User: The target is ferritin, the iron-storage protein, and the starting design is an 80-residue minibinder.

Target sequence: MLSKTIEKALNEQIRIEAESSQVYLAMASWAENLGFEGIAQFMYAHSDEERQHMLKLVKFVNERGGHAIVSELSAPPTEFGSFKDMFQELFNHEIMVSKSINELVHITLEERDYATHNFLQWYVSEQIEEEALARNILDKINLIGDDKSGFYLFDNDIKQLITVEDTGEQI

Starting design: DPILELFREKIAKLEREFARLERRNDRNNARFALYVAQLAFEHYLAAVRAQGGASDADVAEARGLYERLADRIRRFLRRQ

A model of the two together, with the target as the first chain:
């Protein structure tokens, strides 16, 4: 059973993960509108992954006897500056999500909610990978610098960072 | 030659970035750095053609800088 404190904190995390999915979808749409197919495909896939992160929390809250809330989300931006700016925002967003996960883990330890603590270790591991992925992308952008044709290389290369999500079956 | 100077600076930056990637064993970005180095050298050659040429010595230096970095990255990628 979930305490009221844990249930509230998990519902806040549901909202955060849902916002991640929405902002990454906005990035995908923006990249596609600008004609960058590789970036768009990556961001569409990443948005879908963030939606799965949200659903995993929803299911856990309901299974533990809480009520998972589908709350209002703020509209994401419609423009993101340069692609360097967009991926910097992606990195900053993942850092914020990591901090929210760490805070949630801390709360579970204070309340001795070891079942929720154990559940959240998947998210701790995911955030390590998400931060590393975002850093990897920024490293690529830094390698190309101001070279405009280098973004053509980047747009093709980023496709190889798309992973088939293994939480379901290979489709 | 300003074109060669810009190219030297680009390669020096790539060398510093590759050193970091090598220390982290980041093979994916090392492969990407190789592509960026290739592109930089292709752009150097295009700029040389657009200005009507360059000395043989300048072109040889640029090629040497590129090939040295590319060979270093390729050796790293062949390890393991």
């Amino acid at each position: 059973m979930l305490s009221k404190t844990i249930e509230k904190a998990l519902n806040e995390q549901i909202r955060i993960e849902a916002e991640s999915s929405q902002v990454y979808l906005a990035m995908a749409s923006w990249a596609e509108n600008l004609g960058f197919e590789g970036i768009a495909q990556f961001m569409y896939a990443h948005s879908d992954e963030e939606r799965q992160h949200m659903l995993k929390l929803v299911k856990f809250v309901n299974e533990r006897g809480g009520h998972a809330i589908v709350s209002e989300l703020s509209a994401p931006p419609t423009e993101f500056g340069s692609f360097k700016d967009m991926f910097q925002e992606l990195f900053n967003h993942e850092i914020m999500v990591s901090k929210s996960i760490n805070e949630l883990v801390h709360i579970t330890l204070e309340e001795r909610d070891y079942a929720t603590h154990n559940f959240l270790q998947w998210y701790v591991s995911e955030q390590i990978e998400e931060e590393a992925l975002a850093r990897n992308i920024l490293d690529k952008i830094n390698l190309i610098g101001d070279d405009k044709s280098g973004f053509y290389l980047f747009d093709n290369d980023i496709k190889q960072l798309i992973t088939v999500e293994d939480t379901g079956e290979q489709i | 030659d300003p074109i060669l100077e810009l190219f030297r600076e680009k390669i020096a930056k790539l060398e510093r970035e590759f050193a970091r990637l090598e220390r982290r064993n980041d093979r994916n970005n090392a492969r990407f750095a190789l592509y960026v180095a290739q592109l930089a050298f292709e752009h150097y050659l295009a700029a040389v053609r657009a200005q009507g040429g360059a000395s043989d010595a300048d072109v040889a230096e640029a090629r040497g800088l590129y090939e040295r970095l590319a060979d270093r990255i390729r050796r790293f990628l062949r390890r393991q």

How does the binder sit?

Reply: It lies against a mostly helical patch running from Arg135 to Leu161, so residues numbered 135 and up here are ferritin's and lower ones are the binder's. On helix 1, Lys10 forms a salt bridge with Asp147, while Glu17 and Leu21 rest on Leu143. Arg24, in the following loop, pairs with Asp139. Helix 2 stretches from Lys140 to Ser149, setting Phe32 among largely nonpolar neighbors. All structures and outcomes here are computed rather than measured, and may be mistaken.

User: The first trial is H43R. His43, on helix 2, hydrogen-bonds to Asp147 and Ser149. What happens?

Reply: Predicted affinity is essentially unchanged. Arg43 keeps the Ser149 bond and forms a salt bridge with Asp147, apparently an even trade. The starting design remains the template, meaning the best design so far, on which each trial builds.

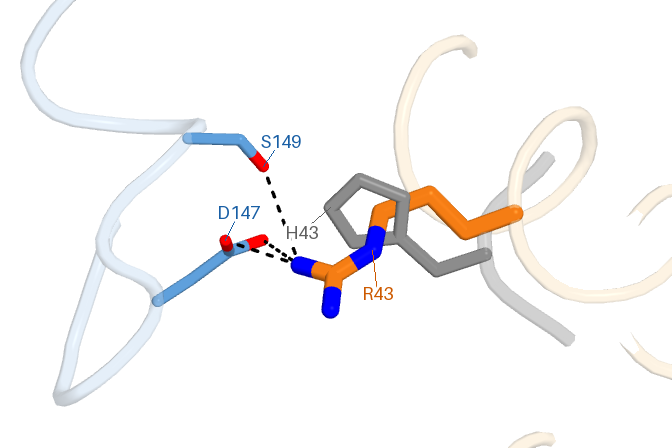
H43R beside Asp147 and Ser149, with the old side chain gray, the new one orange and target residues blue. These views use one predicted model apiece and draw its polar contacts as dashes; a bond that most other predictions lack is treated as absent in the text.

User: What about K13R, F32V and A33I together? Lys13 bonds to the Asn142 backbone, Ala33 touches Leu143, and Phe32 contacts Lys140, Leu143, Ile144, Leu153, Phe154 and Asp157.

Reply: This variant underperforms badly in silico, and no reliable pose emerges. Valine may leave the ring's space unfilled, or isoleucine may crowd Leu143, but no substitution can be singled out.

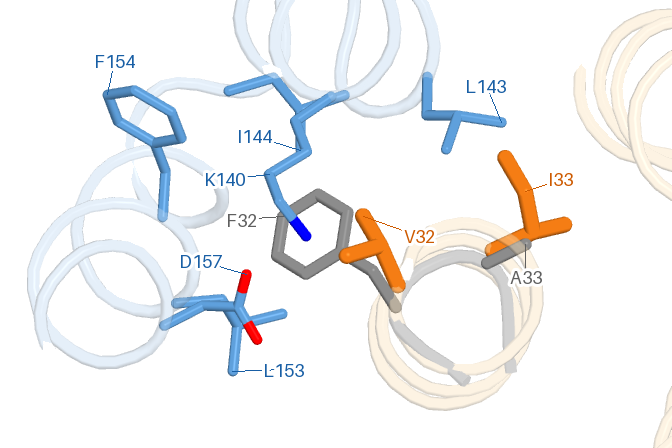
F32V and A33I laid onto the earlier pose, with Lys140, Leu143, Ile144, Leu153, Phe154 and Asp157.

User: And E17K? Glu17 hydrogen-bonds to Asn142 and leans on Leu143.

Reply: Predicted affinity is lower. The binder cannot be placed with confidence, so lysine's contacts are unknown. Reversing the charge and removing a hydrogen-bond acceptor may unsettle this part of helix 1.

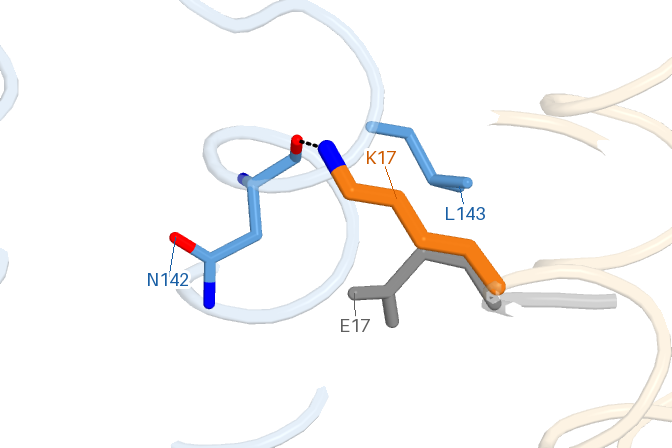
E17K next to Asn142 and Leu143.

User: Next come L14I, D26Y and N29L. Leu14 grazes Leu143, and Asp26 sits near the similarly charged Asp139. Asn29 hydrogen-bonds to Lys140 and the Asn136 backbone.

Reply: The combination is computed to be strongly unfavorable, with no dependable pose. Any relief of charge repulsion seems outweighed, perhaps by tyrosine's bulk in the loop or a poor fit of leucine beside Lys140.

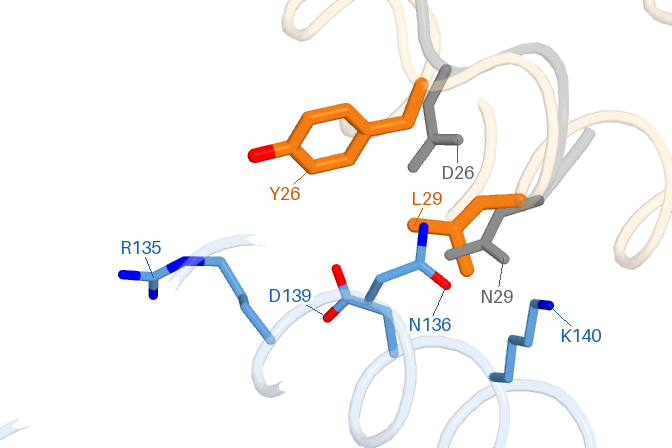
N29L and D26Y near Arg135, Asn136, Asp139 and Lys140.

User: How do N25L and A60E fare? Neither Asn25 in the loop nor Ala60 on helix 3 touches ferritin consistently.

Reply: The pair outperforms the template in silico and is carried forward. Leu25 only brushes Leu143, and Glu60 makes no lasting contact. Elsewhere, Glu17 now packs against Asn142, Leu21 against Asp139 and Arg24 against Arg135, and Asp26 is no longer close to Asp139. Phe32 loses Leu143, and His43 loses its Asp147 bond. The loop may settle more comfortably, though neither substitution is tested alone.

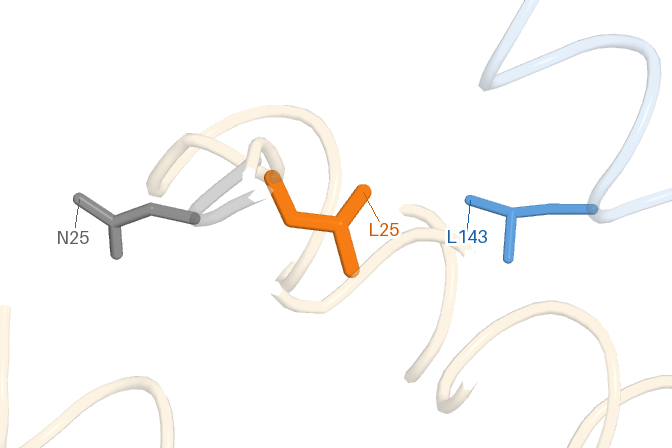
N25L near Leu143, with the old binder laid onto the new pose.

User: What does N29T do? Asn29, early in helix 2, now bonds to the Asn136 backbone and lies against Lys140.

Reply: The modelled interaction gets stronger, and Thr29 joins the template. It keeps the Lys140 packing without the backbone bond, which suggests that a compact fit matters more here than that hydrogen bond.

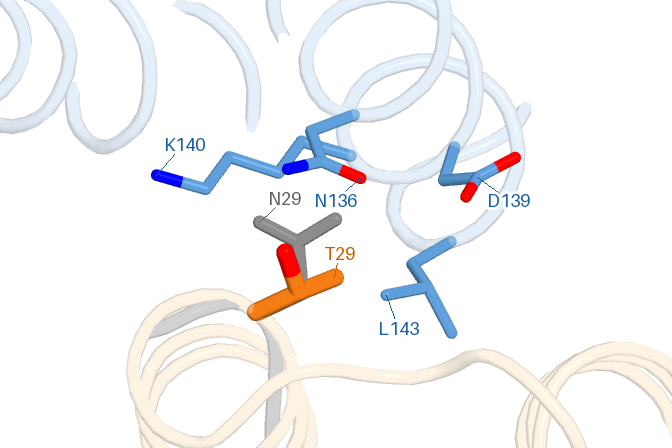
N29T among Asn136, Asp139, Lys140 and Leu143.

User: Now A40M, H43R and L65F. His43 just grazes Ser149, while Ala40 on helix 2 and Leu65 on helix 3 have no regular partner on ferritin.

Reply: Predicted affinity is higher, so all three are kept. Met40 rests on Asp147, Arg43 packs against and hydrogen-bonds to Ser149, and Phe65 stays off the interface. Fuller coverage of this end of the site may help. H43R alone is neutral in the starting design, but its share here is unknown.

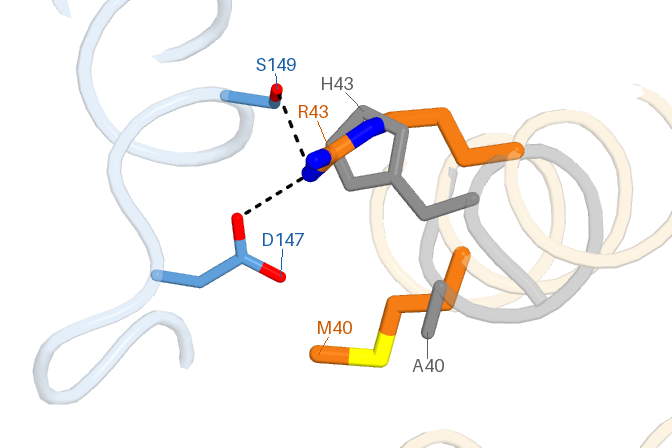
H43R and A40M beside Asp147 and Ser149.

User: What of L14G, F32Y and L39I? Leu14 now rests on Leu143, Phe32 sits among Ile144, Leu153 and Phe154, and Leu39 touches Ser149 and Leu153.

Reply: In silico, the set underperforms by a wide margin and yields no trustworthy pose. Glycine could remove packing and loosen helix 1, and tyrosine's hydroxyl could be costly to bury.

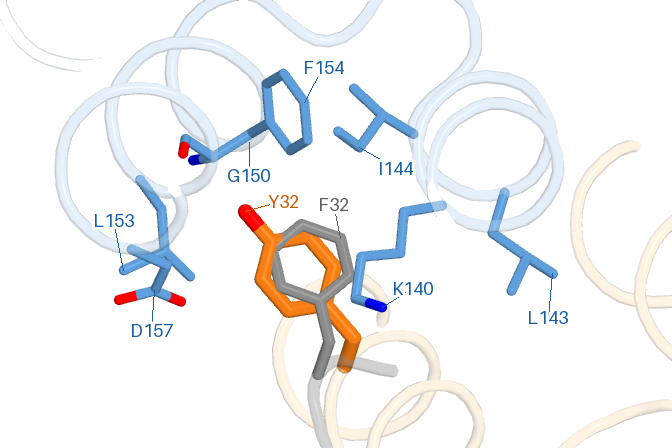
F32Y with neighbors including Lys140, Ile144, Leu153, Phe154 and Asp157.

User: And L21F? Leu21, on helix 1, lies against Asp139 and Leu143.

Reply: The modelled interface deteriorates. Phe21 keeps Asp139 but touches Asn142 in place of Leu143, probably giving up a well-matched nonpolar partner for a polar one.

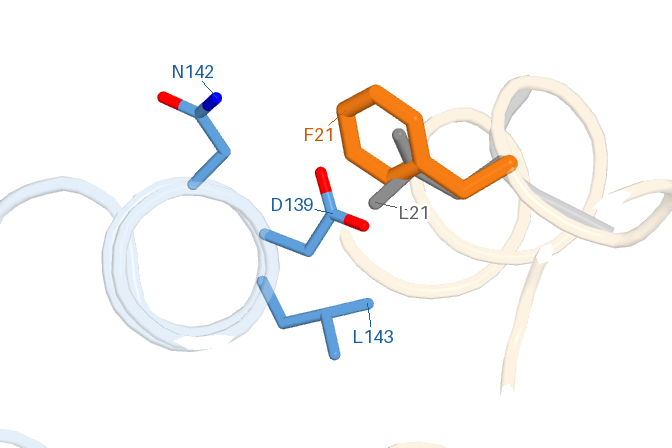
L21F near Asp139, Asn142 and Leu143.

User: What about P2E? Pro2, at the start of helix 1, has no steady contact with ferritin.

Reply: Predicted affinity stays level, and the template keeps proline. Glu2 is also off the interface, which likely explains it.

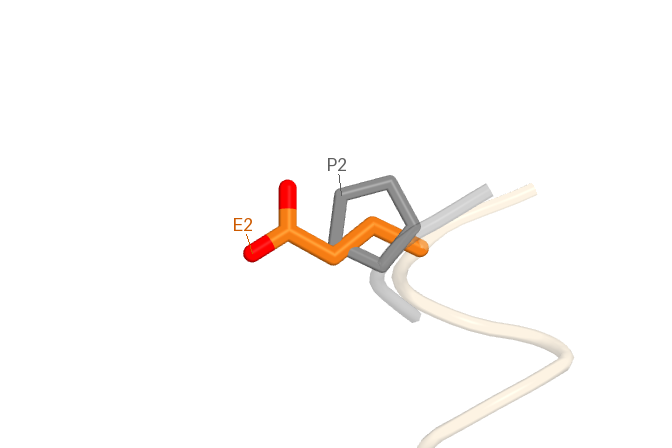
P2E, with no target residue close enough to draw.

User: Then Y35R? Tyr35, on helix 2, only skims Leu153 in this template.

Reply: The modelled interface improves, and Arg35 is adopted. It packs against Leu153 and forms a salt bridge with Asp157. Arginine seems to suit this mixed surface, offering a hydrocarbon stem to the leucine and a positive tip to the aspartate.

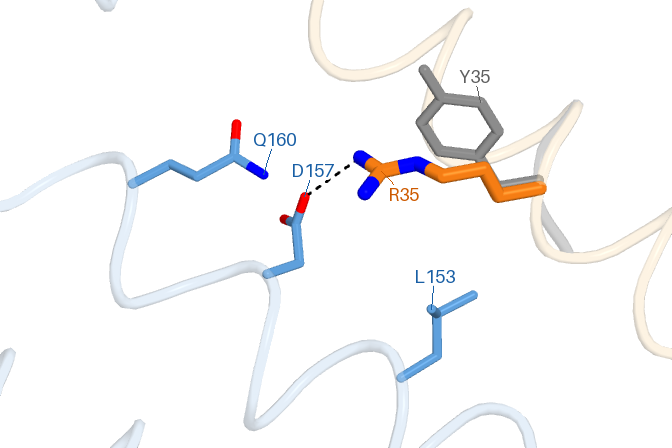
Y35R beside Leu153, Asp157 and Gln160.

User: How about E17Q, R20K and R72F? Glu17 rests on Leu143, nearby Arg20 brushes Asn142, and Arg72 on helix 3 makes no lasting contact.

Reply: Together they are computed to be unfavorable. Gln17 touches both Asn142 and Leu143, while Lys20 and Phe72 have no steady partner. These contacts don't explain the decline.

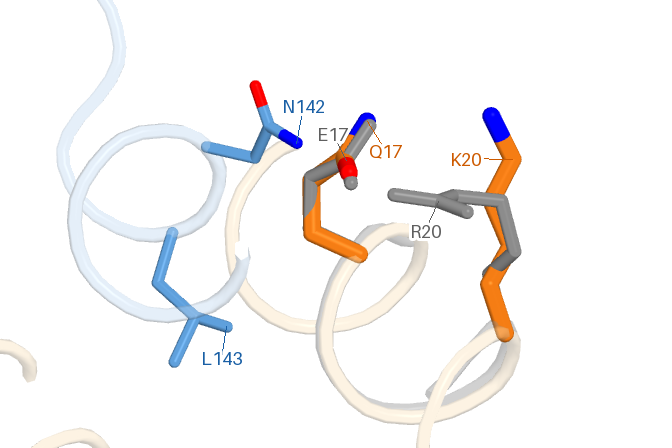
E17Q and R20K near Asn142 and Leu143.

User: And just E17Q and R72F, leaving Arg20 beside Asn142?

Reply: The modelled interaction is again weaker than the template's, so the loss does not require R20K. Gln17 still touches Leu143, and Phe72 remains off the interface. Either lost charge might matter indirectly, and the two substitutions cannot be separated.

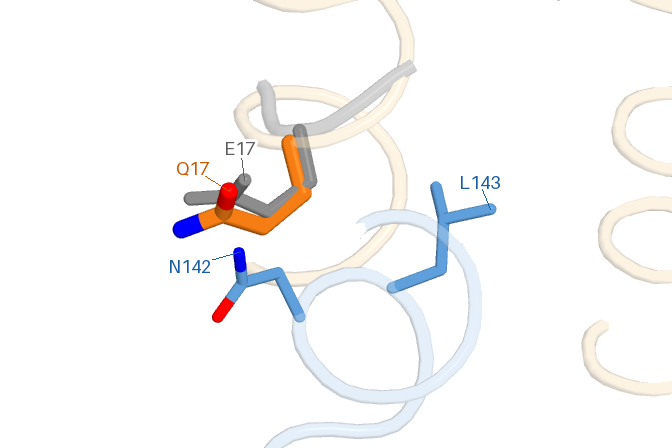
E17Q beside Asn142 and Leu143.

User: What does A47R do? Ala47, on helix 2, has no consistent contact with the target.

Reply: It performs about the same in silico and is not kept. Arg47 finds no partner on ferritin either, so its charge presumably adds little.

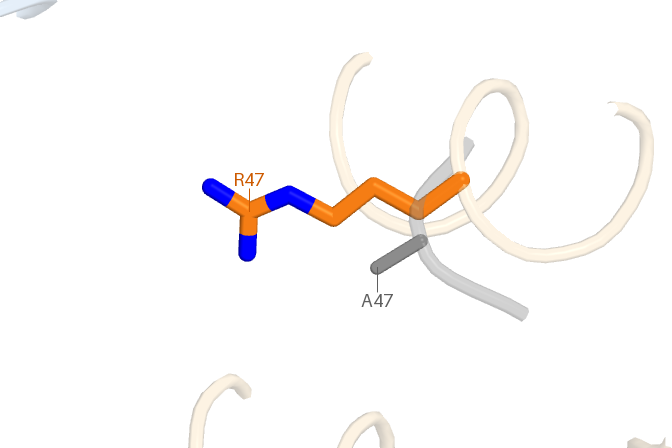
A47R, with no target residue within drawing range.

User: Next are E17F, F18I and R24G. Glu17 packs against Leu143, which Phe18 grazes. Arg24 pairs with Asp139 and lies against Arg135, despite their like charges.

Reply: Predicted affinity is far lower. The binder shifts, with Phe17 on Asp139 and Leu143, and Ile18 and Gly24 out of steady contact. Leu21 and Ala33 lose Leu143, and Val36 loses Ile144. Removing the salt bridge while adding a bulky ring may pull the nonpolar surfaces out of register.

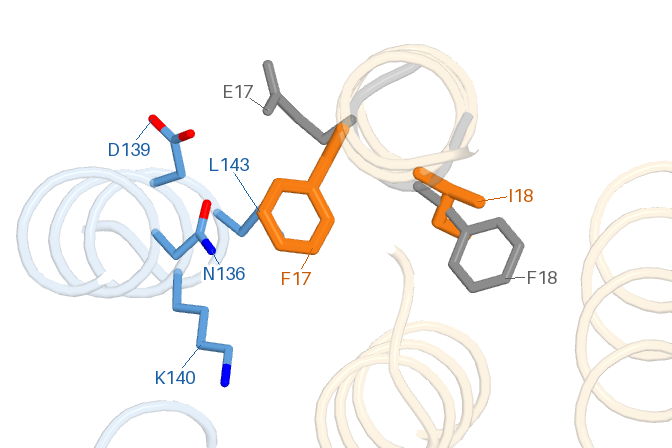
E17F and F18I near Asn136, Asp139, Lys140 and Leu143, with the old binder laid onto the new pose.

User: And L39H? Leu39, on helix 2, currently rests on Ser149.

Reply: The modelled interaction holds steady, and Leu39 stays. His39 hydrogen-bonds to Ser149 and the Gly150 backbone, packing against both and Leu153. The cost of taking a polar ring out of water may cancel those gains.

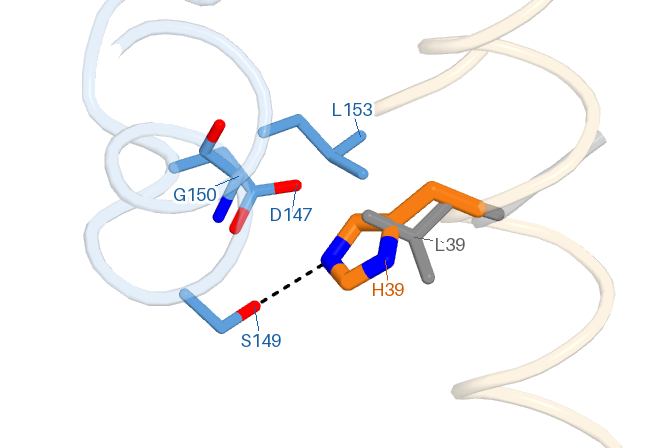
L39H among Asp147, Ser149, Gly150 and Leu153.

User: What about F32Y, R35L and L39Q? Phe32 contacts Lys140, Ile144, Leu153, Phe154 and Asp157, Arg35 engages Leu153 and Asp157, and Leu39 touches Ser149.

Reply: The modelled interface deteriorates sharply. Tyr32 keeps the ring's contacts and adds Leu143, but Leu35 has no salt bridge and hardly reaches Leu153. Gln39 bonds to the Gly150 backbone, while Arg43 loses its Ser149 bond. The missing charge pair is a plausible cause, as is a buried hydroxyl.

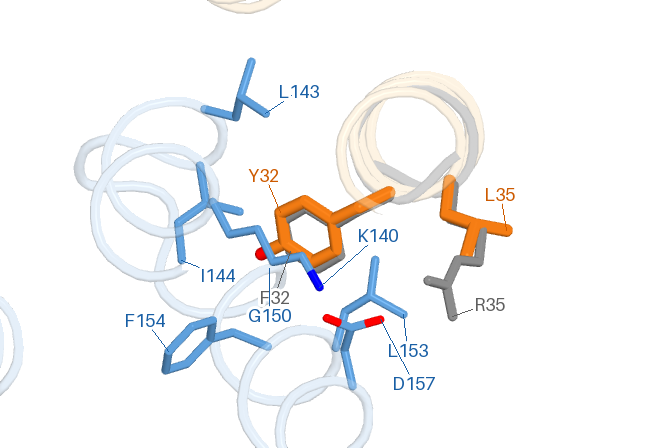
F32Y and R35L with Lys140, Leu143, Ile144, Leu153, Phe154 and Asp157.

User: How do K13A, L14Y and R35N fare? Lys13 now pairs with Asp146, Leu14 lies on Leu143, and Arg35 spans Leu153 and Asp157.

Reply: The modelled interaction gets much weaker. Tyr14 stays on Leu143, but Ala13 loses contact and Asn35 merely skims Leu153. Lys10 also loses Asp147, and Ala33 loses Leu143. The broken salt bridges probably contribute, though tyrosine's bulk may too.

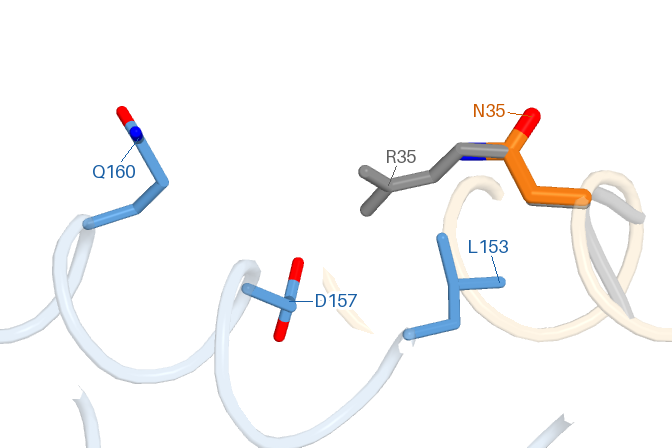
R35N near Leu153, Asp157 and Gln160.

User: Which design is best overall?

Reply: It is the template carrying N25L, N29T, Y35R, A40M, H43R, A60E and L65F. It far outperforms the starting design in silico, and its interface is predicted with confidence.

Final design: DPILELFREKIAKLEREFARLERRLDRNTARFALRVAQLMFERYLAAVRAQGGASDADVEEARGFYERLADRIRRFLRRQ

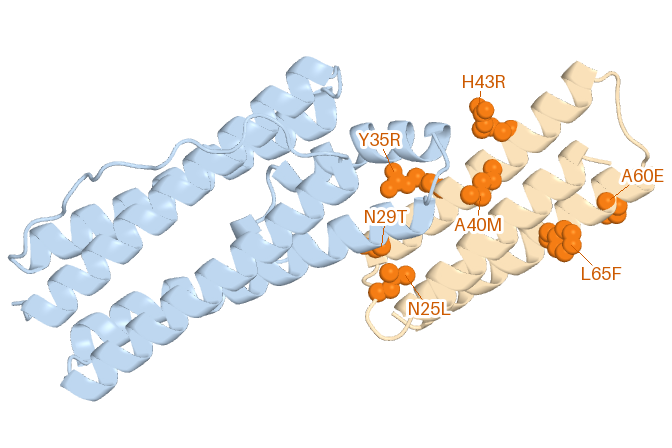
The final complex, with ferritin pale blue, the binder pale orange and side chains that differ from the start as orange spheres.

User: So what does this target want from a binder?

Reply: The predictions favor a nonpolar center bordered by positive charges. Phe32 sits among Ile144, Leu153 and Phe154, with Val36 on Ile144 and Leu14, Leu21 and Ala33 around Leu143. At the border, Lys10, Lys13, Arg24 and Arg35 pair with Asp147, Asp146, Asp139 and Asp157, respectively.

Single substitutions give the clearest support to arginine at 35, compact threonine at 29, leucine over phenylalanine at 21 and glutamate over lysine at 17. Near Ser149, position 39 accepts leucine or histidine and 43 accepts histidine or arginine, so extra contacts need not raise predicted affinity.

The predictions disfavor replacing Phe32, stripping the border's positive charges, or swapping Leu14 for glycine or a bulky ring, although those warnings come only from combined substitutions.